Client: Here are the two sequences. The target is an acylphosphatase from bacteria, and the binder is an antibody Fv.

Target: MRSVKLKIYGKVQGVYFRVHTQENARQLSLNGYVKNCPDGTVEALAEGDDKNVEAFIEWCRKGPIEASVLRVDIHESTVKNYSGFAILRD

Starting binder, heavy and light variable domains: VH: QVQLVQSGAEVKKPGASVKVSCKASGYTSTNGYINWVRQAPGQGLEWMGWIDVDDGETNYAQKVQGRVTMTADTSTSTAYMDLRSLRSDDTAVYYCARELDDPEYFTFLGMAVWGQGTTVTVSS VL: DIVMTQTPLSLSVTPGQPASISCKSSQSLVYFFGRTYFYWYLQKPGQPPQLLIYEASNRFSGVPDRFSGSGSGTDFTLKISRVEAEDVGIYYCMQDLKSPHTFGQGTKVEIK

The predicted pose of the binder on its target:
Amino acid sequence: MRSVKLKIYGKVQGVYFRVHTQENARQLSLNGYVKNCPDGTVEALAEGDDKNVEAFIEWCRKGPIEASVLRVDIHESTVKNYSGFAILRD
Amino acid sequence: QVQLVQSGAEVKKPGASVKVSCKASGYTSTNGYINWVRQAPGQGLEWMGWIDVDDGETNYAQKVQGRVTMTADTSTSTAYMDLRSLRSDDTAVYYCARELDDPEYFTFLGMAVWGQGTTVTVSS
Amino acid sequence: DIVMTQTPLSLSVTPGQPASISCKSSQSLVYFFGRTYFYWYLQKPGQPPQLLIYEASNRFSGVPDRFSGSGSGTDFTLKISRVEAEDVGIYYCMQDLKSPHTFGQGTKVEIK
Repeated sequence: MRSVKLKIYGKVQGVYFRVHTQENARQLSLNGYVKNCPDGTVEALAEGDDKNVEAFIEWCRKGPIEASVLRVDIHESTVKNYSGFAILRD
Repeated sequence: QVQLVQSGAEVKKPGASVKVSCKASGYTSTNGYINWVRQAPGQGLEWMGWIDVDDGETNYAQKVQGRVTMTADTSTSTAYMDLRSLRSDDTAVYYCARELDDPEYFTFLGMAVWGQGTTVTVSS
Repeated sequence: DIVMTQTPLSLSVTPGQPASISCKSSQSLVYFFGRTYFYWYLQKPGQPPQLLIYEASNRFSGVPDRFSGSGSGTDFTLKISRVEAEDVGIYYCMQDLKSPHTFGQGTKVEIK
């Protein structure tokens, strides 16, 4: 069981990033969230099986086809037992 | 049941602008995207862009980039498409269409709900 | 841009007979987790378009089971097993993998 918080830099807004991230996380049975940040980045938190968290990180390095991901900052976090994977819009 | 109701027909001269409204009513989801699609007389469908109505995130077709602005007002459940510097080849029916996302499923359903269309005629 | 090419552009069908429409994309529409970014729409006379098929093969709610979609990658087919009068209109394929989202040219289906 692992929890990570990601900050994703690049051309990552206006490219369907959040909806594809939610779909990826659900396919990998991960819980957490994804949101757009005011600074133009995308923030995601994913918790679940270690192997699936790693696969999620690797997907975020690529992103959806129209995205250009320049950098992903990864921070380990404490498992919070989120229910499902949500898109946050505040 | 979600419905999208658009503003009425417009007649414009070249160089003017037009703002088409798209109001959601009935069952409404504030999550998801409003797409704008136009259809010139006797022609096929042309996608113009989308807006995420919850935070204003947009994606515009390159062909209309710089001339189009899409906005949303969540307090009135209304999306807007503003097209400037009109040309005669902007004469079309303009549709809004809502993408649906079911938070309990792994798939998106595409443009499931369409407005009735707004005819914009650009003539000198 | 991804070009969507429909064949035929016009189809005249005897009522109760099958119809088949092909759509080819200029590049694969399969990407993330094997998802296919492909849709079929119907525009009946005087009406806005309506969604028929999503992800190449899934019928949207309320679409009769005489409509079926198939295909993957670049080659897609819509079949109507028994054409009815209410099926008259213009059928469009569409992709949303890349901006701009693009439609095929349309296939007009009419009853002869």

Client: How do we tell residues apart, and where does the binder sit?

Consultant: Binder residues carry H: or L: for their chain and are numbered straight along it, not by an antibody scheme; target residues carry no prefix. The site centres on a helix running from Arg18 to Leu28. Around it lie the loop residues Gly14 and Tyr16, a second helix with Trp59 and Lys62, the loop from Gly63 to Glu66, and Arg89. The heavy chain brings several acids to Arg18 and Arg89, while the light chain lays aromatic side chains over the helices. All of this is modelled, and every shift in binding we discuss is a computed prediction, not a measurement.

Client: Would ordering H:Asp55 to Ser, H:Asp101 to Asn and L:Tyr37 to Arg together give me a better binder than I have now?

Consultant: No, a worse binder is predicted. In the reference, H:Asp55 in CDR-H2 forms a salt bridge with Arg18, and L:Tyr37 in CDR-L1 packs on His20 and hydrogen-bonds to it. H:Asp101 in CDR-H3 has no lasting contact. The model gives no dependable placement for the new side chains. Serine has no charge to offer Arg18, which probably hurts, but the three substitutions can't be separated. The reference stays.

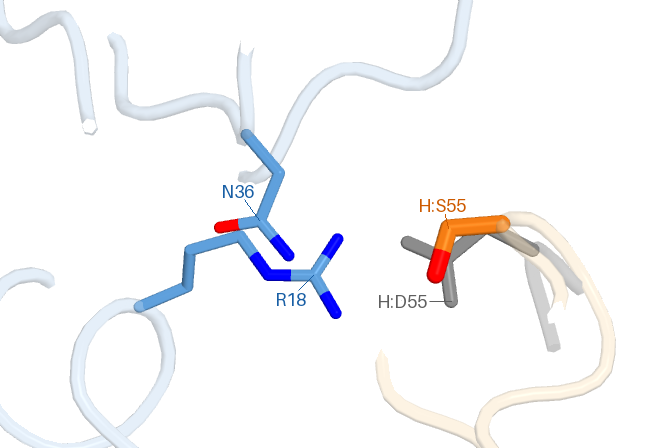
H:Asp55 to Ser, with the old side chain gray, the new one orange, and target residues Arg18 and Asn36 blue. Each close-up shows one of several predicted models, with close polar atoms joined by dashes; the text goes by what most predictions agree on, which may be fewer bonds.

Client: What happens to binding if we go with H:Glu57 to Ile, H:Thr58 to Ile and L:Arg35 to Ile?

Consultant: It is predicted to get weaker. H:Glu57, in CDR-H2, bonds to the backbone of Gly14, to Asn36 and, through a salt bridge, to Arg18. L:Arg35, in CDR-L1, pairs with Glu23; H:Thr58 only grazes Gly14. Again the new contacts can't be read reliably. Isoleucine can't replace either charged partnership, a likely reason for the loss, though the trial doesn't say which substitution costs most. The reference is unchanged.

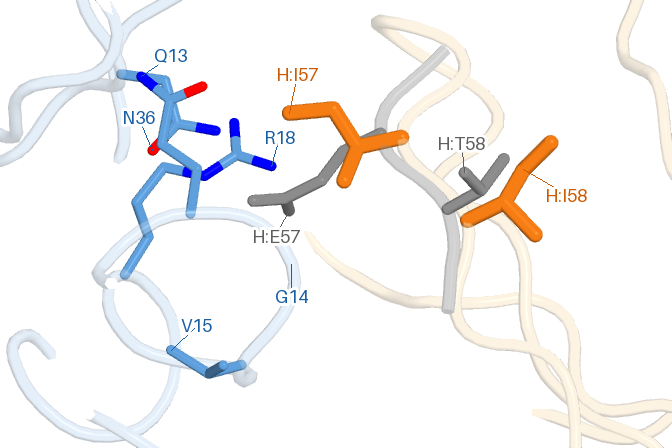
H:Glu57 to Ile and H:Thr58 to Ile, near target residues Gly14, Arg18 and Asn36.

Client: Is the H:Tyr33 to Phe variant a poorer binder of the target than the reference?

Consultant: Yes, a poorer binder by prediction. H:Tyr33 sits in CDR-H1 and packs on Tyr16 and Val19. Phenylalanine keeps the ring and drops only the hydroxyl, so that polar group may matter here. The reference contacts show no hydrogen bond from it, however, and the variant's own pose is too uncertain to explain the drop. Tyrosine stays.

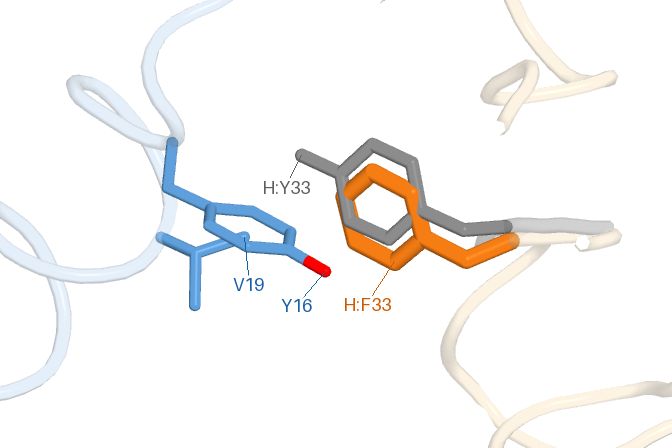
H:Tyr33 to Phe, beside target residues Tyr16 and Val19.

Client: What does the trio H:Trp50 to Asp, H:Asp102 to Ser and H:Pro103 to Glu do to the strength of the complex?

Consultant: It strengthens it, by prediction. In CDR-H2, H:Trp50 packs on Gly14 and Tyr16 and hydrogen-bonds to Tyr16; the much smaller aspartate keeps the Tyr16 contacts and gives up Gly14. The two CDR-H3 residues go from brushing Arg26 to no lasting contact. Nearby, H:Asn59 now packs on Tyr16 but loses its bond to the Gly14 backbone, and H:Glu99 loses its bond to Tyr16. Perhaps the smaller residue relieves crowding, but credit belongs to the trio. All three carry forward into a new reference.

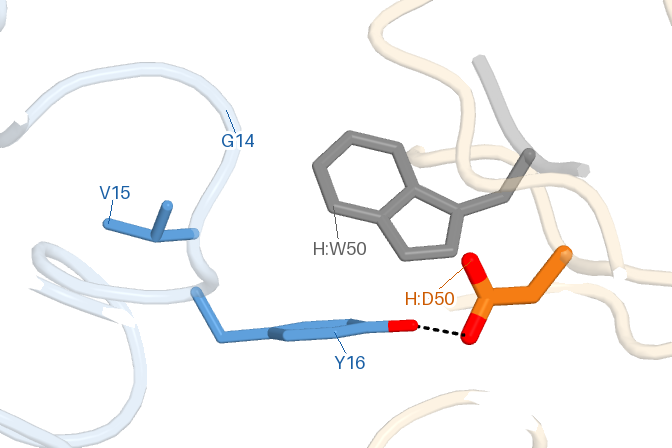
H:Trp50 to Asp, with target residues Gly14, Val15 and Tyr16.

Client: Would L:Phe32 to Ile, in CDR-L1, be a step backward for this binder?

Consultant: No, the prediction is more like standing still. L:Phe32 packs on Glu58, Trp59 and Lys62. Isoleucine keeps Trp59 and Lys62 but loses Glu58, and the neighbouring L:Tyr31 lets go of Lys62. Another greasy side chain of moderate size seems enough to hold most of this patch. With no predicted gain, the reference keeps phenylalanine.

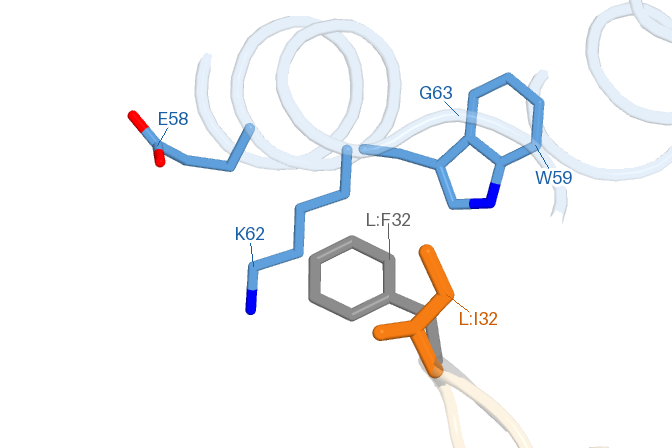
L:Phe32 to Ile, over target residues Glu58, Trp59 and Lys62.

Client: Is this binder improved by H:Phe106 to Val, in CDR-H3?

Consultant: It appears not; predicted binding hardly changes. H:Phe106 packs on Arg26, while the smaller valine packs on Gln27 instead. H:Phe108 also gains a backbone hydrogen bond to Glu23. One modest contact seems to be exchanged for others, so this position looks tolerant. The reference stands.

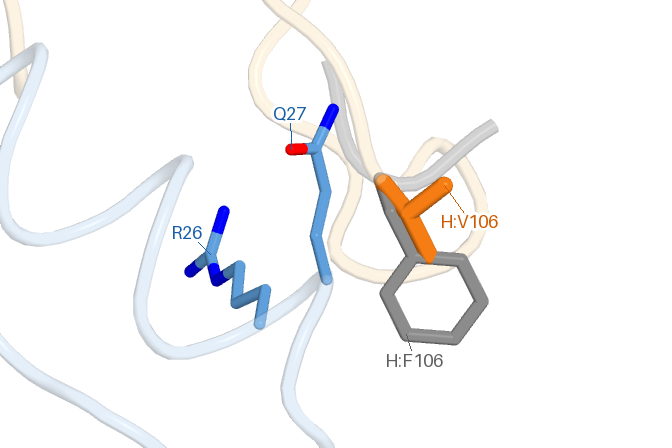
H:Phe106 to Val, near target residues Arg26 and Gln27.

Client: Would ordering L:Phe33 to Leu, also in CDR-L1, give me a better binder than I have now?

Consultant: Yes, a better binder is predicted. L:Phe33 packs on Asn24, Leu28, Ala55 and Trp59; leucine holds only Asn24 and Leu28. Meanwhile L:Phe32 picks up Asn24 and drops Lys62, and L:Glu55 no longer sits close to the like-charged Glu23. Losing that repulsion may help, though the contact list is shorter overall and doesn't fully account for the gain. Leucine joins the reference.

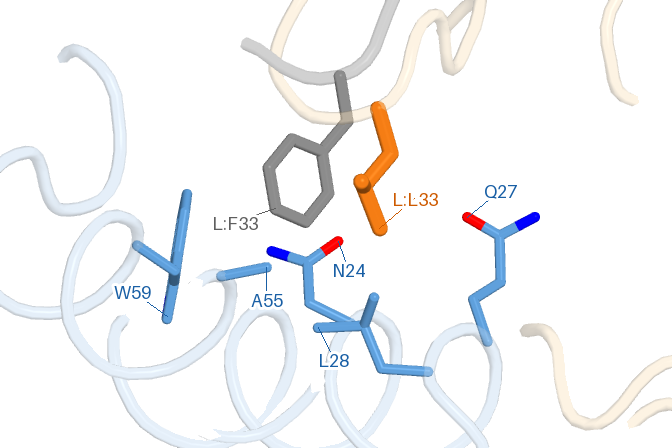
L:Phe33 to Leu, with target residues Asn24, Leu28, Ala55 and Trp59.

Client: What happens to binding if we go with L:Ser99 to Tyr, in CDR-L3?

Consultant: It is predicted to get far weaker. L:Ser99 makes a backbone hydrogen bond to Glu66. Tyrosine packs on Tyr16 and Glu66, but that bond goes. Across the interface, H:Glu57 loses both Arg18 and the Gly14 backbone, and H:Asp52 loses Arg89. New contacts, including a salt bridge from H:Asp54 to Arg18, don't make up for it. The bulky ring probably forces the heavy chain to resettle. Serine remains in the reference.

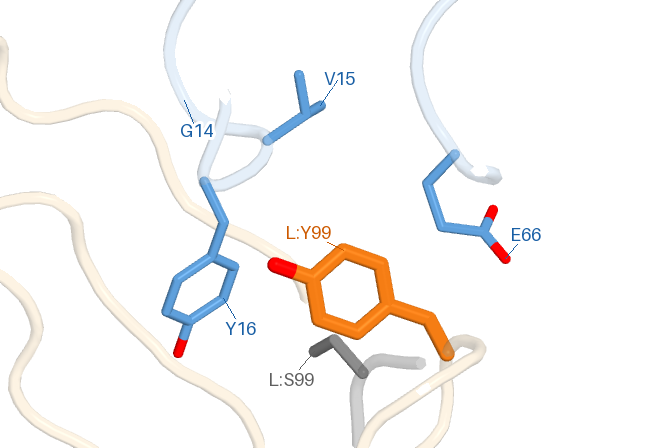
L:Ser99 to Tyr, beside target residues Tyr16 and Glu66.

Client: Is the H:Phe108 to Met variant, in CDR-H3, a poorer binder of the target than the reference?

Consultant: No, it is predicted to be a better binder. H:Phe108 packs on Val19 and Glu23. Methionine keeps Glu23, adds a backbone hydrogen bond to it, and loses Val19. A flexible, unbranched side chain may let the loop settle closer to the helix, which is an inference. Methionine enters the reference.

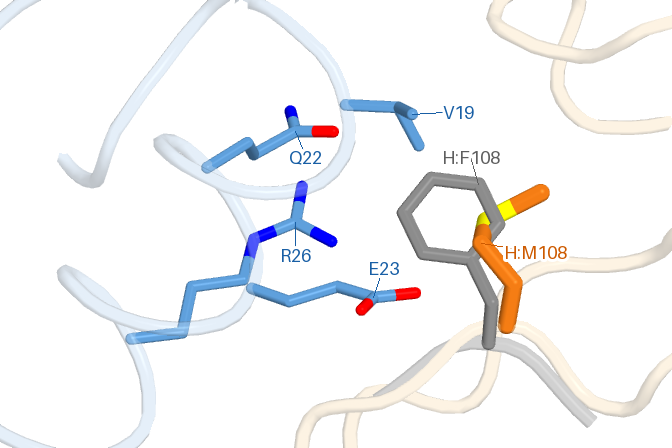
H:Phe108 to Met, near target residues Val19 and Glu23.

Client: What does L:Tyr37 to Leu, in CDR-L1, do to the strength of the complex?

Consultant: It weakens it, by prediction. L:Tyr37 packs on His20, and leucine has no lasting contact with the target. L:Tyr31 swings over to His20 and Asn24, but at the cost of Trp59, Lys62 and the Gly63 backbone. Leucine lacks the aromatic ring that seems to suit His20. The reference keeps tyrosine.

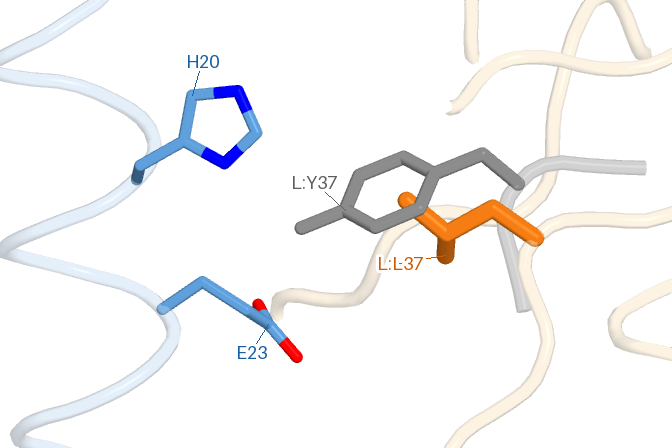
L:Tyr37 to Leu, with target residues His20 and Glu23.

Client: Would H:Asp50 to Val, in CDR-H2, be a step backward for this binder?

Consultant: Yes, predicted binding worsens, and by a lot. H:Asp50 hydrogen-bonds to Tyr16 and packs on it. Valine's side chain can't form hydrogen bonds, which probably explains much of the loss, although its pose is too unsure to list contacts. Aspartate stays in the reference.

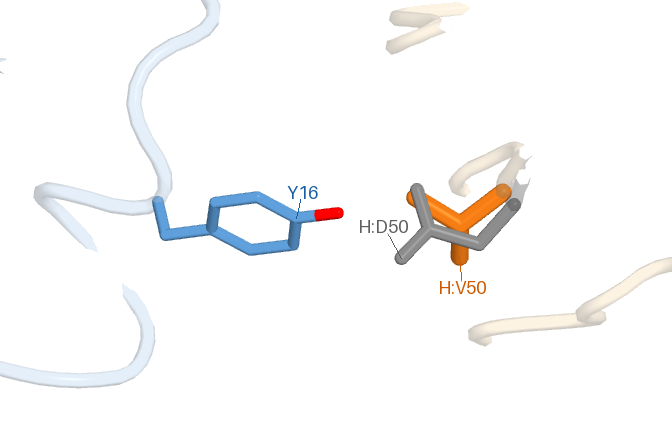
H:Asp50 to Val, facing target residue Tyr16.

Client: Is this binder improved by L:Phe32 to Trp?

Consultant: It appears not; binding is predicted to be far worse. In the current reference L:Phe32 packs on Asn24 and Trp59. Tryptophan keeps Trp59 and reaches Lys62, but loses Asn24. Around it, L:Leu33 gives up Gln27 and Leu28, and L:Tyr31 gives up Trp59. The larger ring system probably crowds its neighbours. Phenylalanine stays.

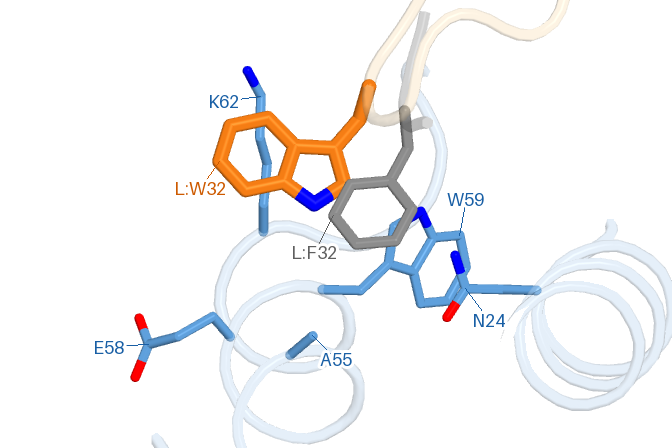
L:Phe32 to Trp, among target residues Asn24, Trp59 and Lys62.

Client: Would ordering L:Leu33 to Ser give me a better binder than I have now?

Consultant: No, a far worse binder is predicted. L:Leu33 packs on Asn24, Gln27 and Leu28, with a backbone hydrogen bond to Gln27. Serine merely skims Trp59, and L:Tyr31 loses Trp59 and Lys62. Small and polar, serine can't fill the greasy contact with Leu28, which likely matters. Leucine remains in the reference.

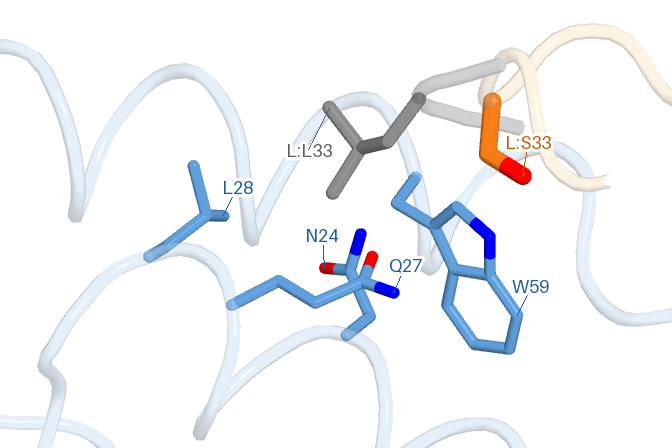
L:Leu33 to Ser, near target residues Asn24, Gln27, Leu28 and Trp59.

Client: What happens to binding if we go with H:Tyr33 to Trp?

Consultant: It is predicted to get far weaker. H:Tyr33 packs on Tyr16 and Val19; tryptophan holds Tyr16 alone, and H:Glu57 stops packing on Gly14. The bigger side chain probably fits poorly here, though these few lost contacts seem modest for so large a drop. The reference keeps tyrosine.

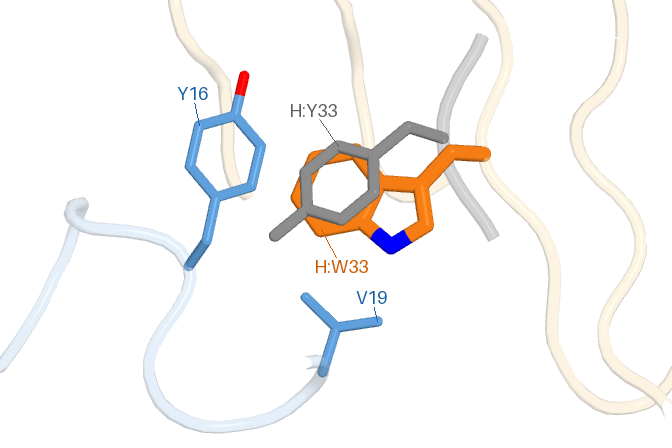
H:Tyr33 to Trp, against target residues Tyr16 and Val19.

Client: Is the L:Phe32 to Pro variant a poorer binder of the target than the reference?

Consultant: Yes, a far poorer binder by prediction. L:Phe32 packs on Asn24 and Trp59, whereas proline makes only glancing contact with Trp59 and Lys62. L:Tyr31 also loses Trp59, and L:Leu33 loses Gln27. Proline is small and rigid, so it probably both vacates the patch and disturbs the loop. Phenylalanine stays in the reference.

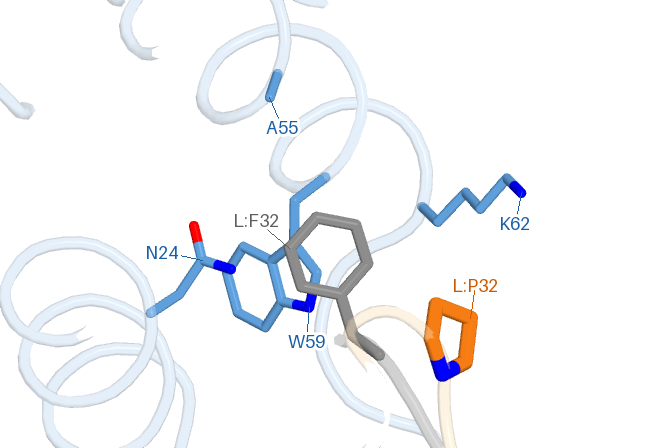
L:Phe32 to Pro, by target residues Asn24, Trp59 and Lys62.

Client: What does L:Ser99 to Leu do to the strength of the complex?

Consultant: It strengthens it, by prediction. L:Ser99 offers only its backbone hydrogen bond to Glu66. Leucine keeps that bond and adds packing on Tyr16 and Glu66, while H:Glu57 loses its packing on Gly14. A mid-sized greasy side chain apparently adds contact without giving up the bond. Leucine carries forward.

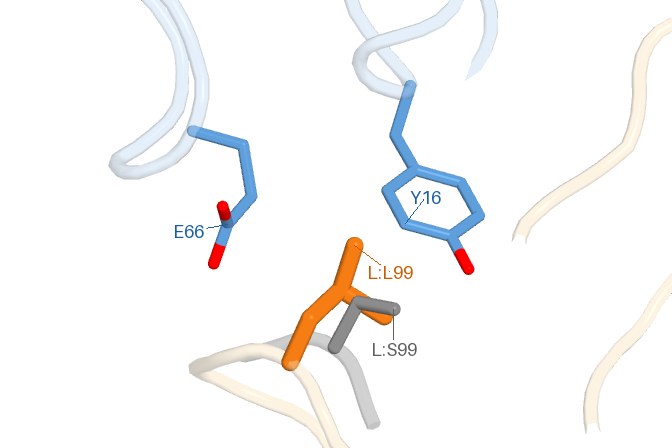
L:Ser99 to Leu, with target residues Tyr16 and Glu66.

Client: So which design ends up best?

Consultant: This last reference, predicted to bind far better than the start. It combines H:Trp50 to Asp, H:Asp102 to Ser, H:Pro103 to Glu, H:Phe108 to Met, L:Phe33 to Leu and L:Ser99 to Leu. In its final model, H:Glu103 also forms a salt bridge with Arg26.

Final binder, heavy and light variable domains: VH: QVQLVQSGAEVKKPGASVKVSCKASGYTSTNGYINWVRQAPGQGLEWMGDIDVDDGETNYAQKVQGRVTMTADTSTSTAYMDLRSLRSDDTAVYYCARELDSEEYFTMLGMAVWGQGTTVTVSS VL: DIVMTQTPLSLSVTPGQPASISCKSSQSLVYFLGRTYFYWYLQKPGQPPQLLIYEASNRFSGVPDRFSGSGSGTDFTLKISRVEAEDVGIYYCMQDLKLPHTFGQGTKVEIK

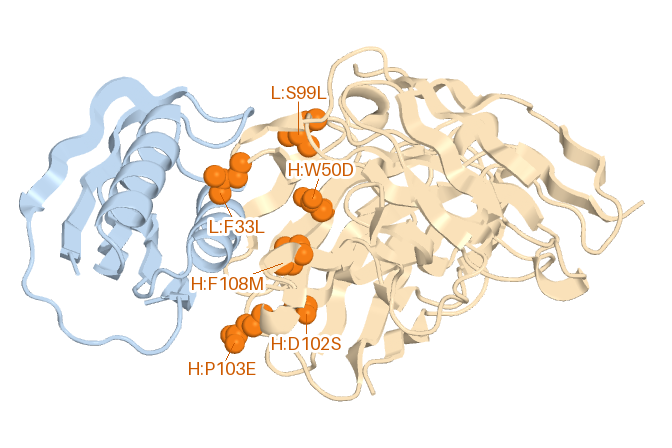
The whole final complex, with the target pale blue, the binder pale orange, and the side chains that differ from the start shown as orange spheres.

Client: What does this target want from a binder?

Consultant: The predictions favor acids facing its arginines: H:Asp52, H:Asp54, H:Asp55 and H:Glu57 for Arg18 and Arg89. Replacing H:Asp55 or H:Glu57 goes with weaker predicted binding, but only alongside other substitutions. Tyr16 favors a small acid at H:50, where valine does badly, and tyrosine at H:33, where neither phenylalanine nor tryptophan serves.

On the light chain, position 33 favors leucine over phenylalanine, and serine fails. Position 32 wants a mid-sized greasy residue: phenylalanine, or possibly isoleucine, which is tested only before leucine arrives at 33. Tryptophan and proline are best avoided there. Position 37 favors tyrosine for His20. Position 99 favors leucine, which keeps the backbone bond to Glu66; tyrosine loses it. In CDR-H3, methionine suits position 108, and position 106 is forgiving.

Above all, avoid stripping charge or hydrogen bonding from the heavy chain's contacts with Arg18 and Tyr16, and avoid oversized rings where the fit already looks close.